Biochemist: The target is UPF0235 protein DYQ86_13920, or a domain of it: MKSPEREPLPFLRQTAEGVTLAVRAQPGAKKTSVLGIYGEGASAQLKIAVQAPPIEGRANEALIAFLADAFSLPRRDVTLVAGETHRSKVFLLRGLTLPQAEQTVARQK

The starting binder is a nanobody: QVQLVETGGGLVQPGGSLRLSCTASGFTFSKKIMTWYRQAPGKQRELVAVIGNSSGITNYTDSVRGRFTISRDNTKNMVYLQMNSLKPEDTAVYYCNVLFGKSWGQGTQVTVSS

In silico complex, binder last:
Amino acid sequence: MKSPEREPLPFLRQTAEGVTLAVRAQPGAKKTSVLGIYGEGASAQLKIAVQAPPIEGRANEALIAFLADAFSLPRRDVTLVAGETHRSKVFLLRGLTLPQAEQTVARQK
Amino acid sequence: QVQLVETGGGLVQPGGSLRLSCTASGFTFSKKIMTWYRQAPGKQRELVAVIGNSSGITNYTDSVRGRFTISRDNTKNMVYLQMNSLKPEDTAVYYCNVLFGKSWGQGTQVTVSS
Repeated sequence: MKSPEREPLPFLRQTAEGVTLAVRAQPGAKKTSVLGIYGEGASAQLKIAVQAPPIEGRANEALIAFLADAFSLPRRDVTLVAGETHRSKVFLLRGLTLPQAEQTVARQK
Repeated sequence: QVQLVETGGGLVQPGGSLRLSCTASGFTFSKKIMTWYRQAPGKQRELVAVIGNSSGITNYTDSVRGRFTISRDNTKNMVYLQMNSLKPEDTAVYYCNVLFGKSWGQGTQVTVSS
């Protein structure tokens, strides 16, 4: 049986528990916003400027809030699963499939 | 206010080509990741192609890879989708947007039929 189609957003990957999002964080910004795509190919990350002090817990909390809003999820369903103290971070978007994550990005609230 | 205007759709035979255009306003176009989506009758909207804000970083869903090409012109605030070797399953309304964008245009209908 053929594997699912490759996703056009390389920083999103399907898992059994939901969809992971690879992030490159840039702390110390005036506001949290998407800056672009960092890197290339399968290891590309979504680059996000983060409005928070460069203190581990603050940036992670700001990212969780931003991503929960962007994907229309409750905050409890956005979990940091790697990179707690590193700029390269991975978040789990619990309970989503890859098509649902892509559709949620496309939906207008 | 964000505005997105899609044009270039039409009726074509299988194997034909179309070029879609999207004119964007109300945001800093050159700094945004741009996307094309499509929605076929009775189906959910699906992401088709993406193009990065500063370069030729592009990616595509597998069903269109090798047939469709996304491009942009930052001086004209336009994004394009060149569609070659069209198939009946490409029939859909096509929309452009900013990644994470919440405003949508009217879309442009592409119909591939013999």

Where does it sit?

Structural biologist: Across the target's N-terminal loop around P8 and L9, strand residues V34 to I37 and L46, and helical residues including A70, F71 and Q103. Numbering is sequential along each chain, not an antibody scheme. Every structure and effect on binding here is computed rather than measured.

Biochemist: What does I33Q/K102T do to the starting nanobody?

Structural biologist: The modelled interface deteriorates, and the variant has no reliable placement. In CDR1, I33 lies against target G36 and I37; in CDR3, K102 meets target Q108. Glutamine may be too polar for that strand surface, but either mutation could be responsible.

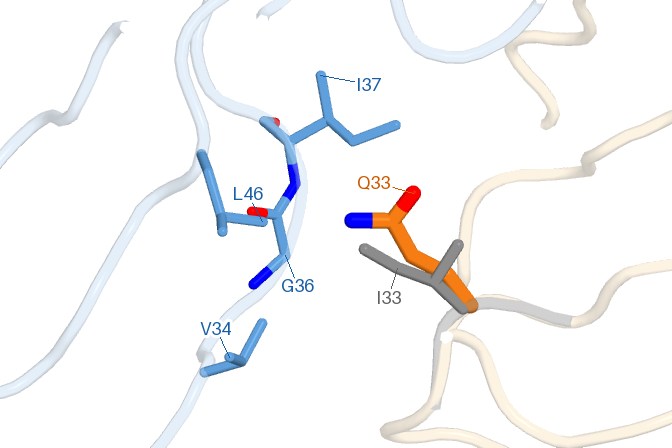
I33Q on the earlier pose near target G36 and I37, with old side chains gray, new ones orange and target residues blue. Dashes in these pictures mark polar contacts in a single prediction; the text counts only contacts that most of the models share.

Biochemist: And K102D/S103F, both in CDR3?

Structural biologist: Again the modelled interface deteriorates, with docking uncertain. Aspartate reverses the charge beside target Q108, while phenylalanine adds bulk where serine has no consistent contact. Their effects cannot be separated.

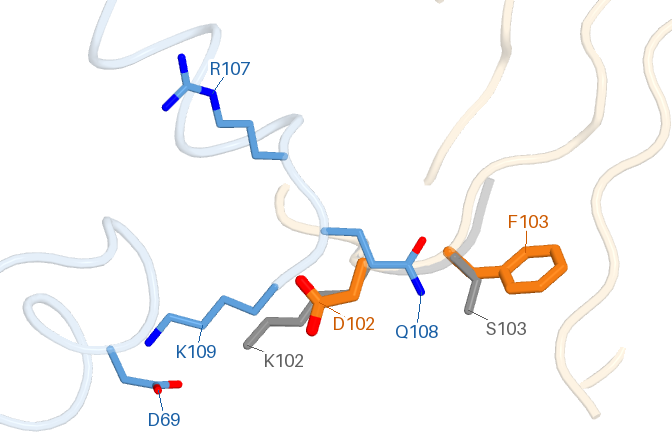
K102D/S103F on the earlier pose, with target D69, R107, Q108 and K109.

Biochemist: What about F100M/S103V?

Structural biologist: It makes the modelled interface deteriorate, leaving no dependable pose. The binder's F100 nestles among target V34, L46, A70, F71 and V105. Flexible methionine may fill this hydrophobic patch less well, though S103V could also matter.

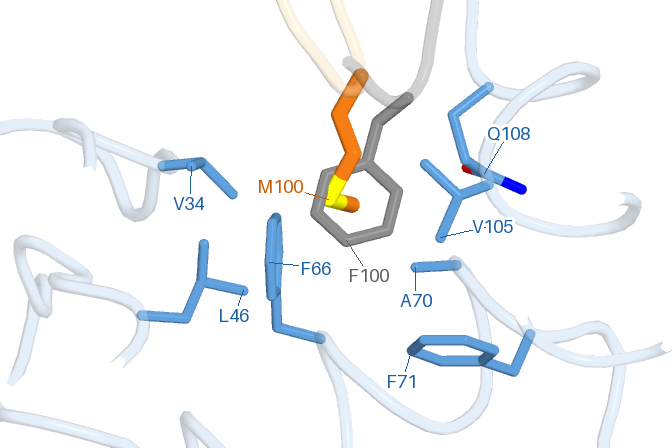
F100M among target V34, L46, A70, F71 and V105.

Biochemist: How does I57Y, in CDR2, fare?

Structural biologist: The modelled interface improves, making this the incumbent, the design that subsequent variants build on and are compared with. Tyrosine keeps isoleucine's contact with target I37, and the pose shifts. Its broader ring may seat the nanobody better, but that contact alone does not explain the gain.

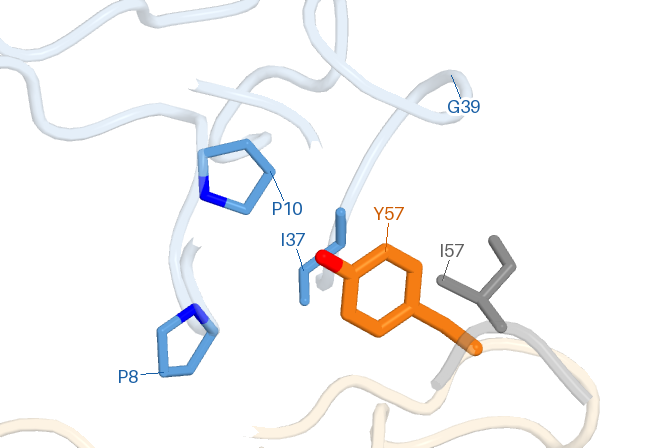
I57Y with target P8, P10 and I37.

Biochemist: Then Y57W/F100S?

Structural biologist: The modelled interface deteriorates sharply, with no credible docking. Tryptophan enlarges the ring beside target I37, and serine removes the one now touching target L46, F71 and T104. Lost hydrophobic burial is a plausible cause, though neither mutation is isolated.

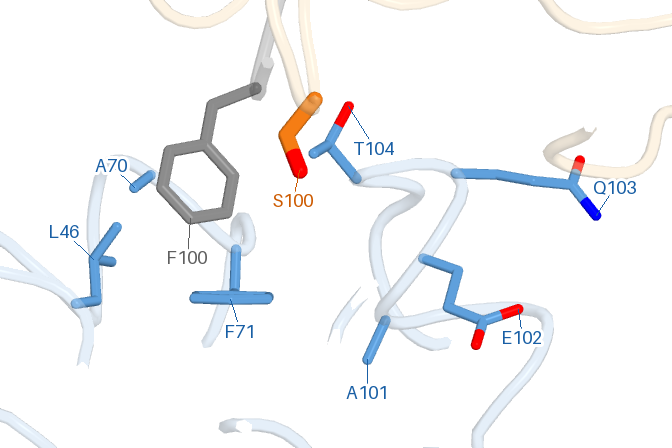
F100S on the earlier pose, near target L46, F71 and T104.

Biochemist: What happens with L99F in CDR3?

Structural biologist: Here the modelled interface improves, and F99 joins the incumbent. Leucine reaches only target L9, whereas phenylalanine also reaches F11, L46 and T104, apparently filling a largely nonpolar hollow. Binder Y37 gains hydrogen bonds to target T104, and binder N97 meets target V105. Binder Y37 and V50 give up contacts with target E102 and P8, respectively.

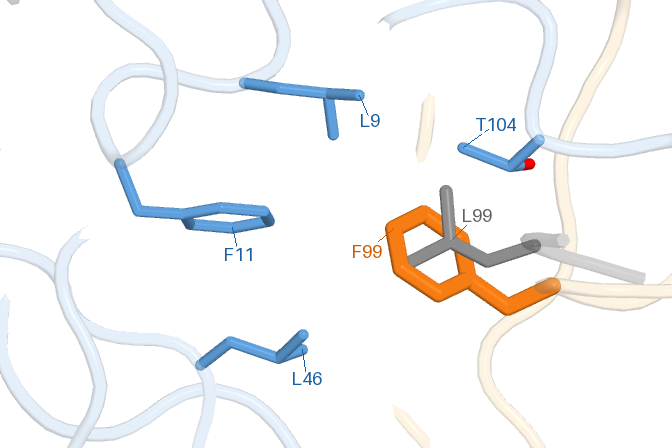
L99F with target L9, F11, L46 and T104.

Biochemist: And G101R, along the same loop?

Structural biologist: A large deterioration of the modelled interface follows. Glycine makes a backbone hydrogen bond with target A106; arginine only grazes target V105 to R107. The new links from binder Y37 and N97 disappear too. A side chain here probably disturbs the close backbone approach.

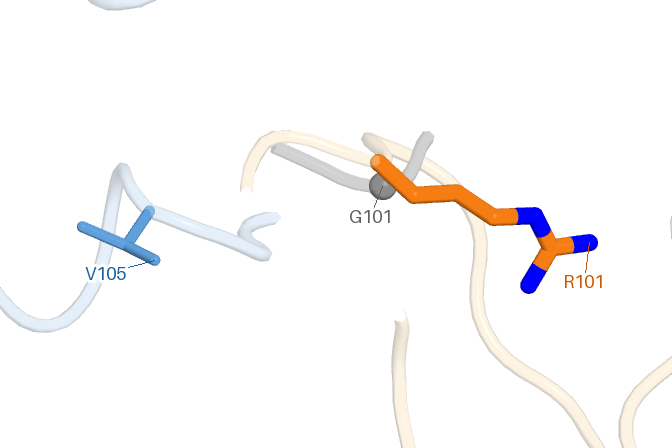
G101R beside target V105.

Biochemist: What does V50Q do in CDR2?

Structural biologist: The modelled interface deteriorates badly, and the nanobody cannot be placed reliably. Valine rests against target L9, a greasy neighbour that presumably suits a longer, polar amide poorly.

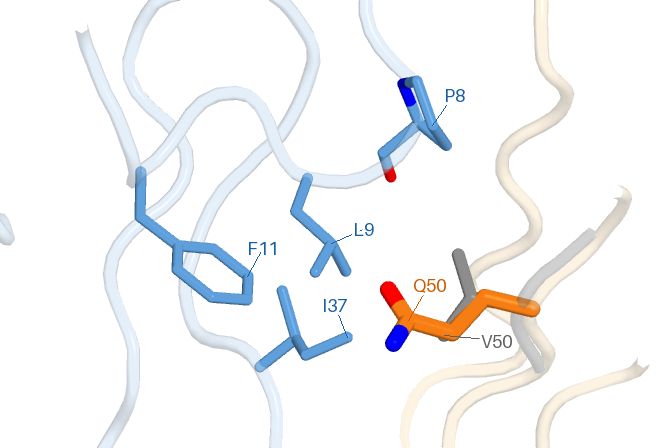
V50Q on the earlier pose, near target P8, L9, F11 and I37.

Biochemist: How about F99L/G101D?

Structural biologist: With this pair the modelled interface deteriorates. Leucine retreats to target L9 alone, and aspartate lacks glycine's bond to target A106. Two binder hydrogen bonds to the target's T104 backbone also go, although binder K102 picks up target R107. Both mutations plausibly contribute.

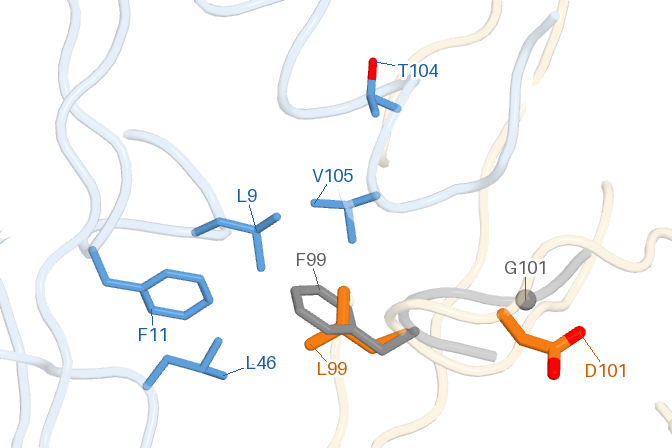
F99L/G101D with target L9, F11, L46, T104 and V105.

Biochemist: And V50T/F100Y?

Structural biologist: The modelled interface deteriorates greatly, leaving the pose unresolved. Each mutation brings a hydroxyl to a mostly nonpolar contact: V50 meets target L9, and F100 meets target V34, L46, F66, A70, F71 and T104. Burying either hydroxyl without a partner could be costly.

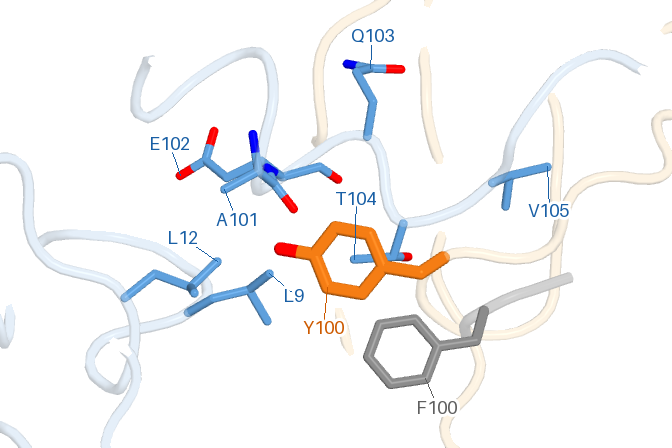
F100Y on the earlier pose, near target L9, L12 and T104.

Biochemist: What comes of K32P/F100L, in CDR1 and CDR3?

Structural biologist: The modelled interface improves, and both enter the incumbent. Lysine has no lasting contact, but proline settles against target V34 and L35 and may stiffen CDR1. Leucine keeps only target F71 from phenylalanine's neighbours. Binder R45 gains a hydrogen bond to target Q103 and binder V50 regains target P8, while binder Y37 and N53 lose bonds to target T104 and L35, respectively. Neither mutation can take the credit alone.

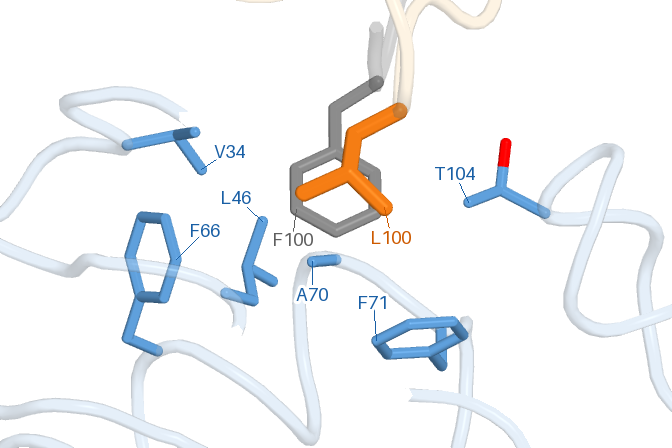
F100L with target V34, L46, F66, A70, F71 and T104.

Biochemist: What about I33Q/K102A?

Structural biologist: The modelled interface deteriorates steeply, without a trustworthy pose. Glutamine again replaces the nonpolar contact with target G36 and I37, and alanine removes a lysine that now hydrogen-bonds to the backbone of target D69. Either loss could matter.

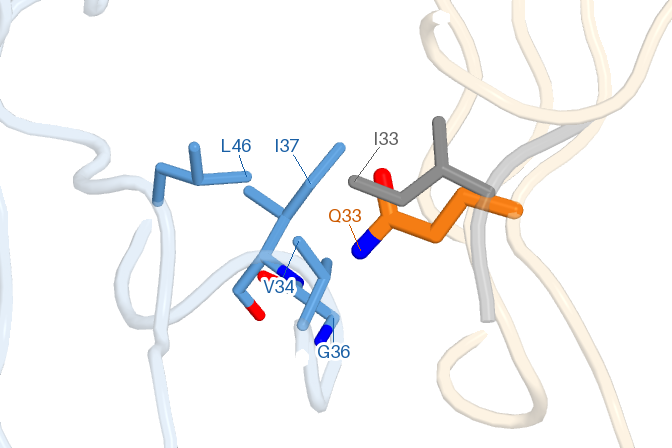
I33Q on the earlier pose, near target V34, G36, I37 and L46.

Biochemist: And N59I in CDR2?

Structural biologist: That brings a large deterioration in the modelled interface, and no clear docking. Asparagine hydrogen-bonds to the backbone of target E7 and P8. Isoleucine's side chain cannot, so it probably leaves that loop unanchored.

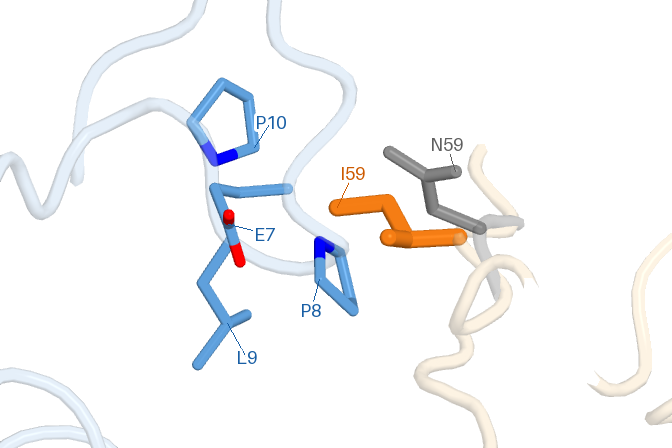
N59I on the earlier pose, beside target E7 to P10.

Biochemist: How does P32M/G52L do?

Structural biologist: The modelled interface deteriorates markedly, and placement becomes uncertain. Methionine replaces the rigid proline against target V34 and L35. Leucine adds bulk in CDR2, where glycine makes no regular contact, and may crowd the target strand. The blame cannot be divided.

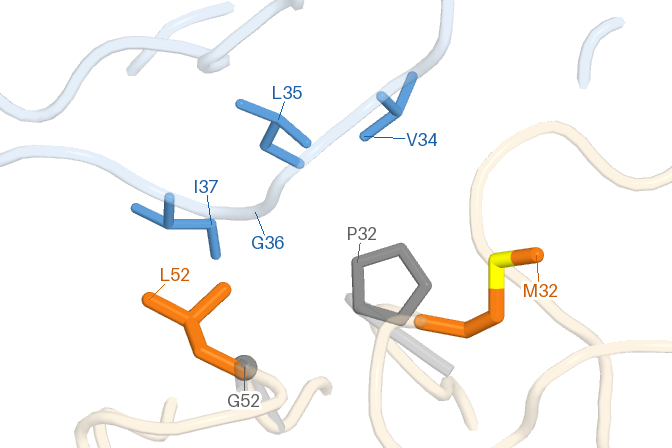
P32M/G52L on the earlier pose, along target V34 to I37.

Biochemist: Then V50T/F99S?

Structural biologist: Once more the modelled interface deteriorates heavily, with no convincing pose. V50 touches target P8 and L9, while F99 now spans target L9, F11, L12, L46 and E102. Both replacements are polar, and serine would likely leave a cavity.

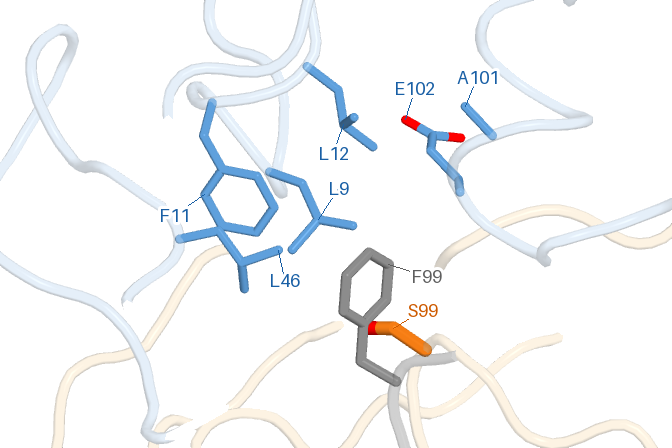
F99S on the earlier pose, among target L9, F11, L12, L46 and E102.

Biochemist: What does G52H do?

Structural biologist: The modelled interface deteriorates substantially. Unlike glycine, histidine contacts target G36 and I37 and hydrogen-bonds to the I37 backbone. However, binder R45 loses a bond to target Q103, and binder N59 its bond to target P8. The added bulk seems to gain local contacts at the expense of the overall fit.

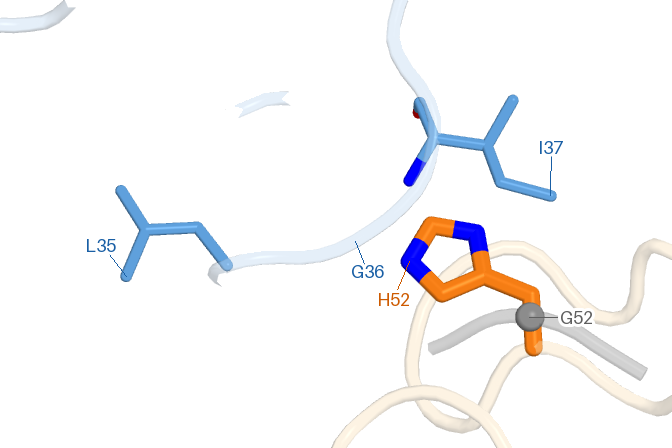
G52H beside target L35, G36 and I37.

Biochemist: And Y57R/L100R?

Structural biologist: The modelled interface deteriorates severely, and no pose is dependable. Y57 lies against target I37 and by now hydrogen-bonds to the backbone of target P8, while L100 touches target F71. Charged arginines probably suit these hydrophobic neighbours poorly, though neither is tried alone.

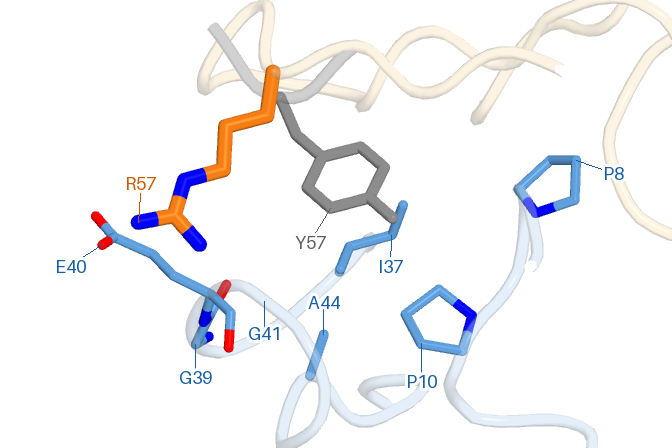
Y57R on the earlier pose, near target P8, P10 and I37.

Biochemist: What about N59F/G101N?

Structural biologist: The modelled interface deteriorates by a wide margin, and the pose moves. Phenylalanine touches target E7 and P8 without asparagine's hydrogen bonds, and N101 lacks even glycine's faint contact with target Q103 and T104. Binder I33 and Y57 gain contacts, but binder R45 and L47 lose some. As with N59I, the missing bonds may matter, although G101N confounds the comparison.

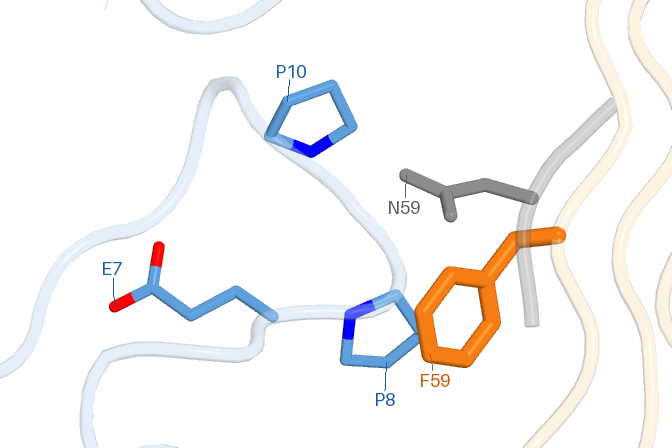
N59F beside target E7, P8 and P10.

Biochemist: Which design comes out best overall?

Structural biologist: The one carrying K32P/I57Y/L99F/F100L, whose interface is confidently modelled and predicted to be far better than the starting one: QVQLVETGGGLVQPGGSLRLSCTASGFTFSKPIMTWYRQAPGKQRELVAVIGNSSGYTNYTDSVRGRFTISRDNTKNMVYLQMNSLKPEDTAVYYCNVFLGKSWGQGTQVTVSS

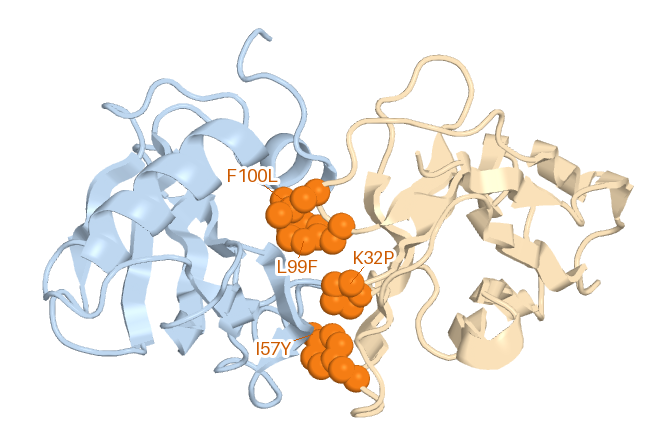
The whole final complex, with the target pale blue, the binder pale orange and mutated side chains as orange spheres.

Biochemist: So what does this target want from a binder?

Structural biologist: The predictions favor a hydrophobic centre with polar anchors around it. On the binder, that means aromatic F99 against target L9, F11, L12 and L46, compact nonpolar V50 against target P8 and L9, and aromatic Y57 beside target I37. Binder P32 and I33 cover the target's V34 to I37 strand, and L100 meets target F71, although the evidence for those three comes from paired mutations.

Around that centre, the models favor keeping N59 for its hydrogen bonds to the target's E7 and P8 backbone. Binder K102 bonds to target D69, and the framework helps too: Y37 and R45 engage target E102 and Q103, and D62 forms a salt bridge with target R6.

The predictions argue against polar or charged replacements in the hydrophobic centre, nonpolar ones at binder position 59, and bulk in place of binder G52 or G101. An extra contact appears worthwhile only when the interface as a whole still fits.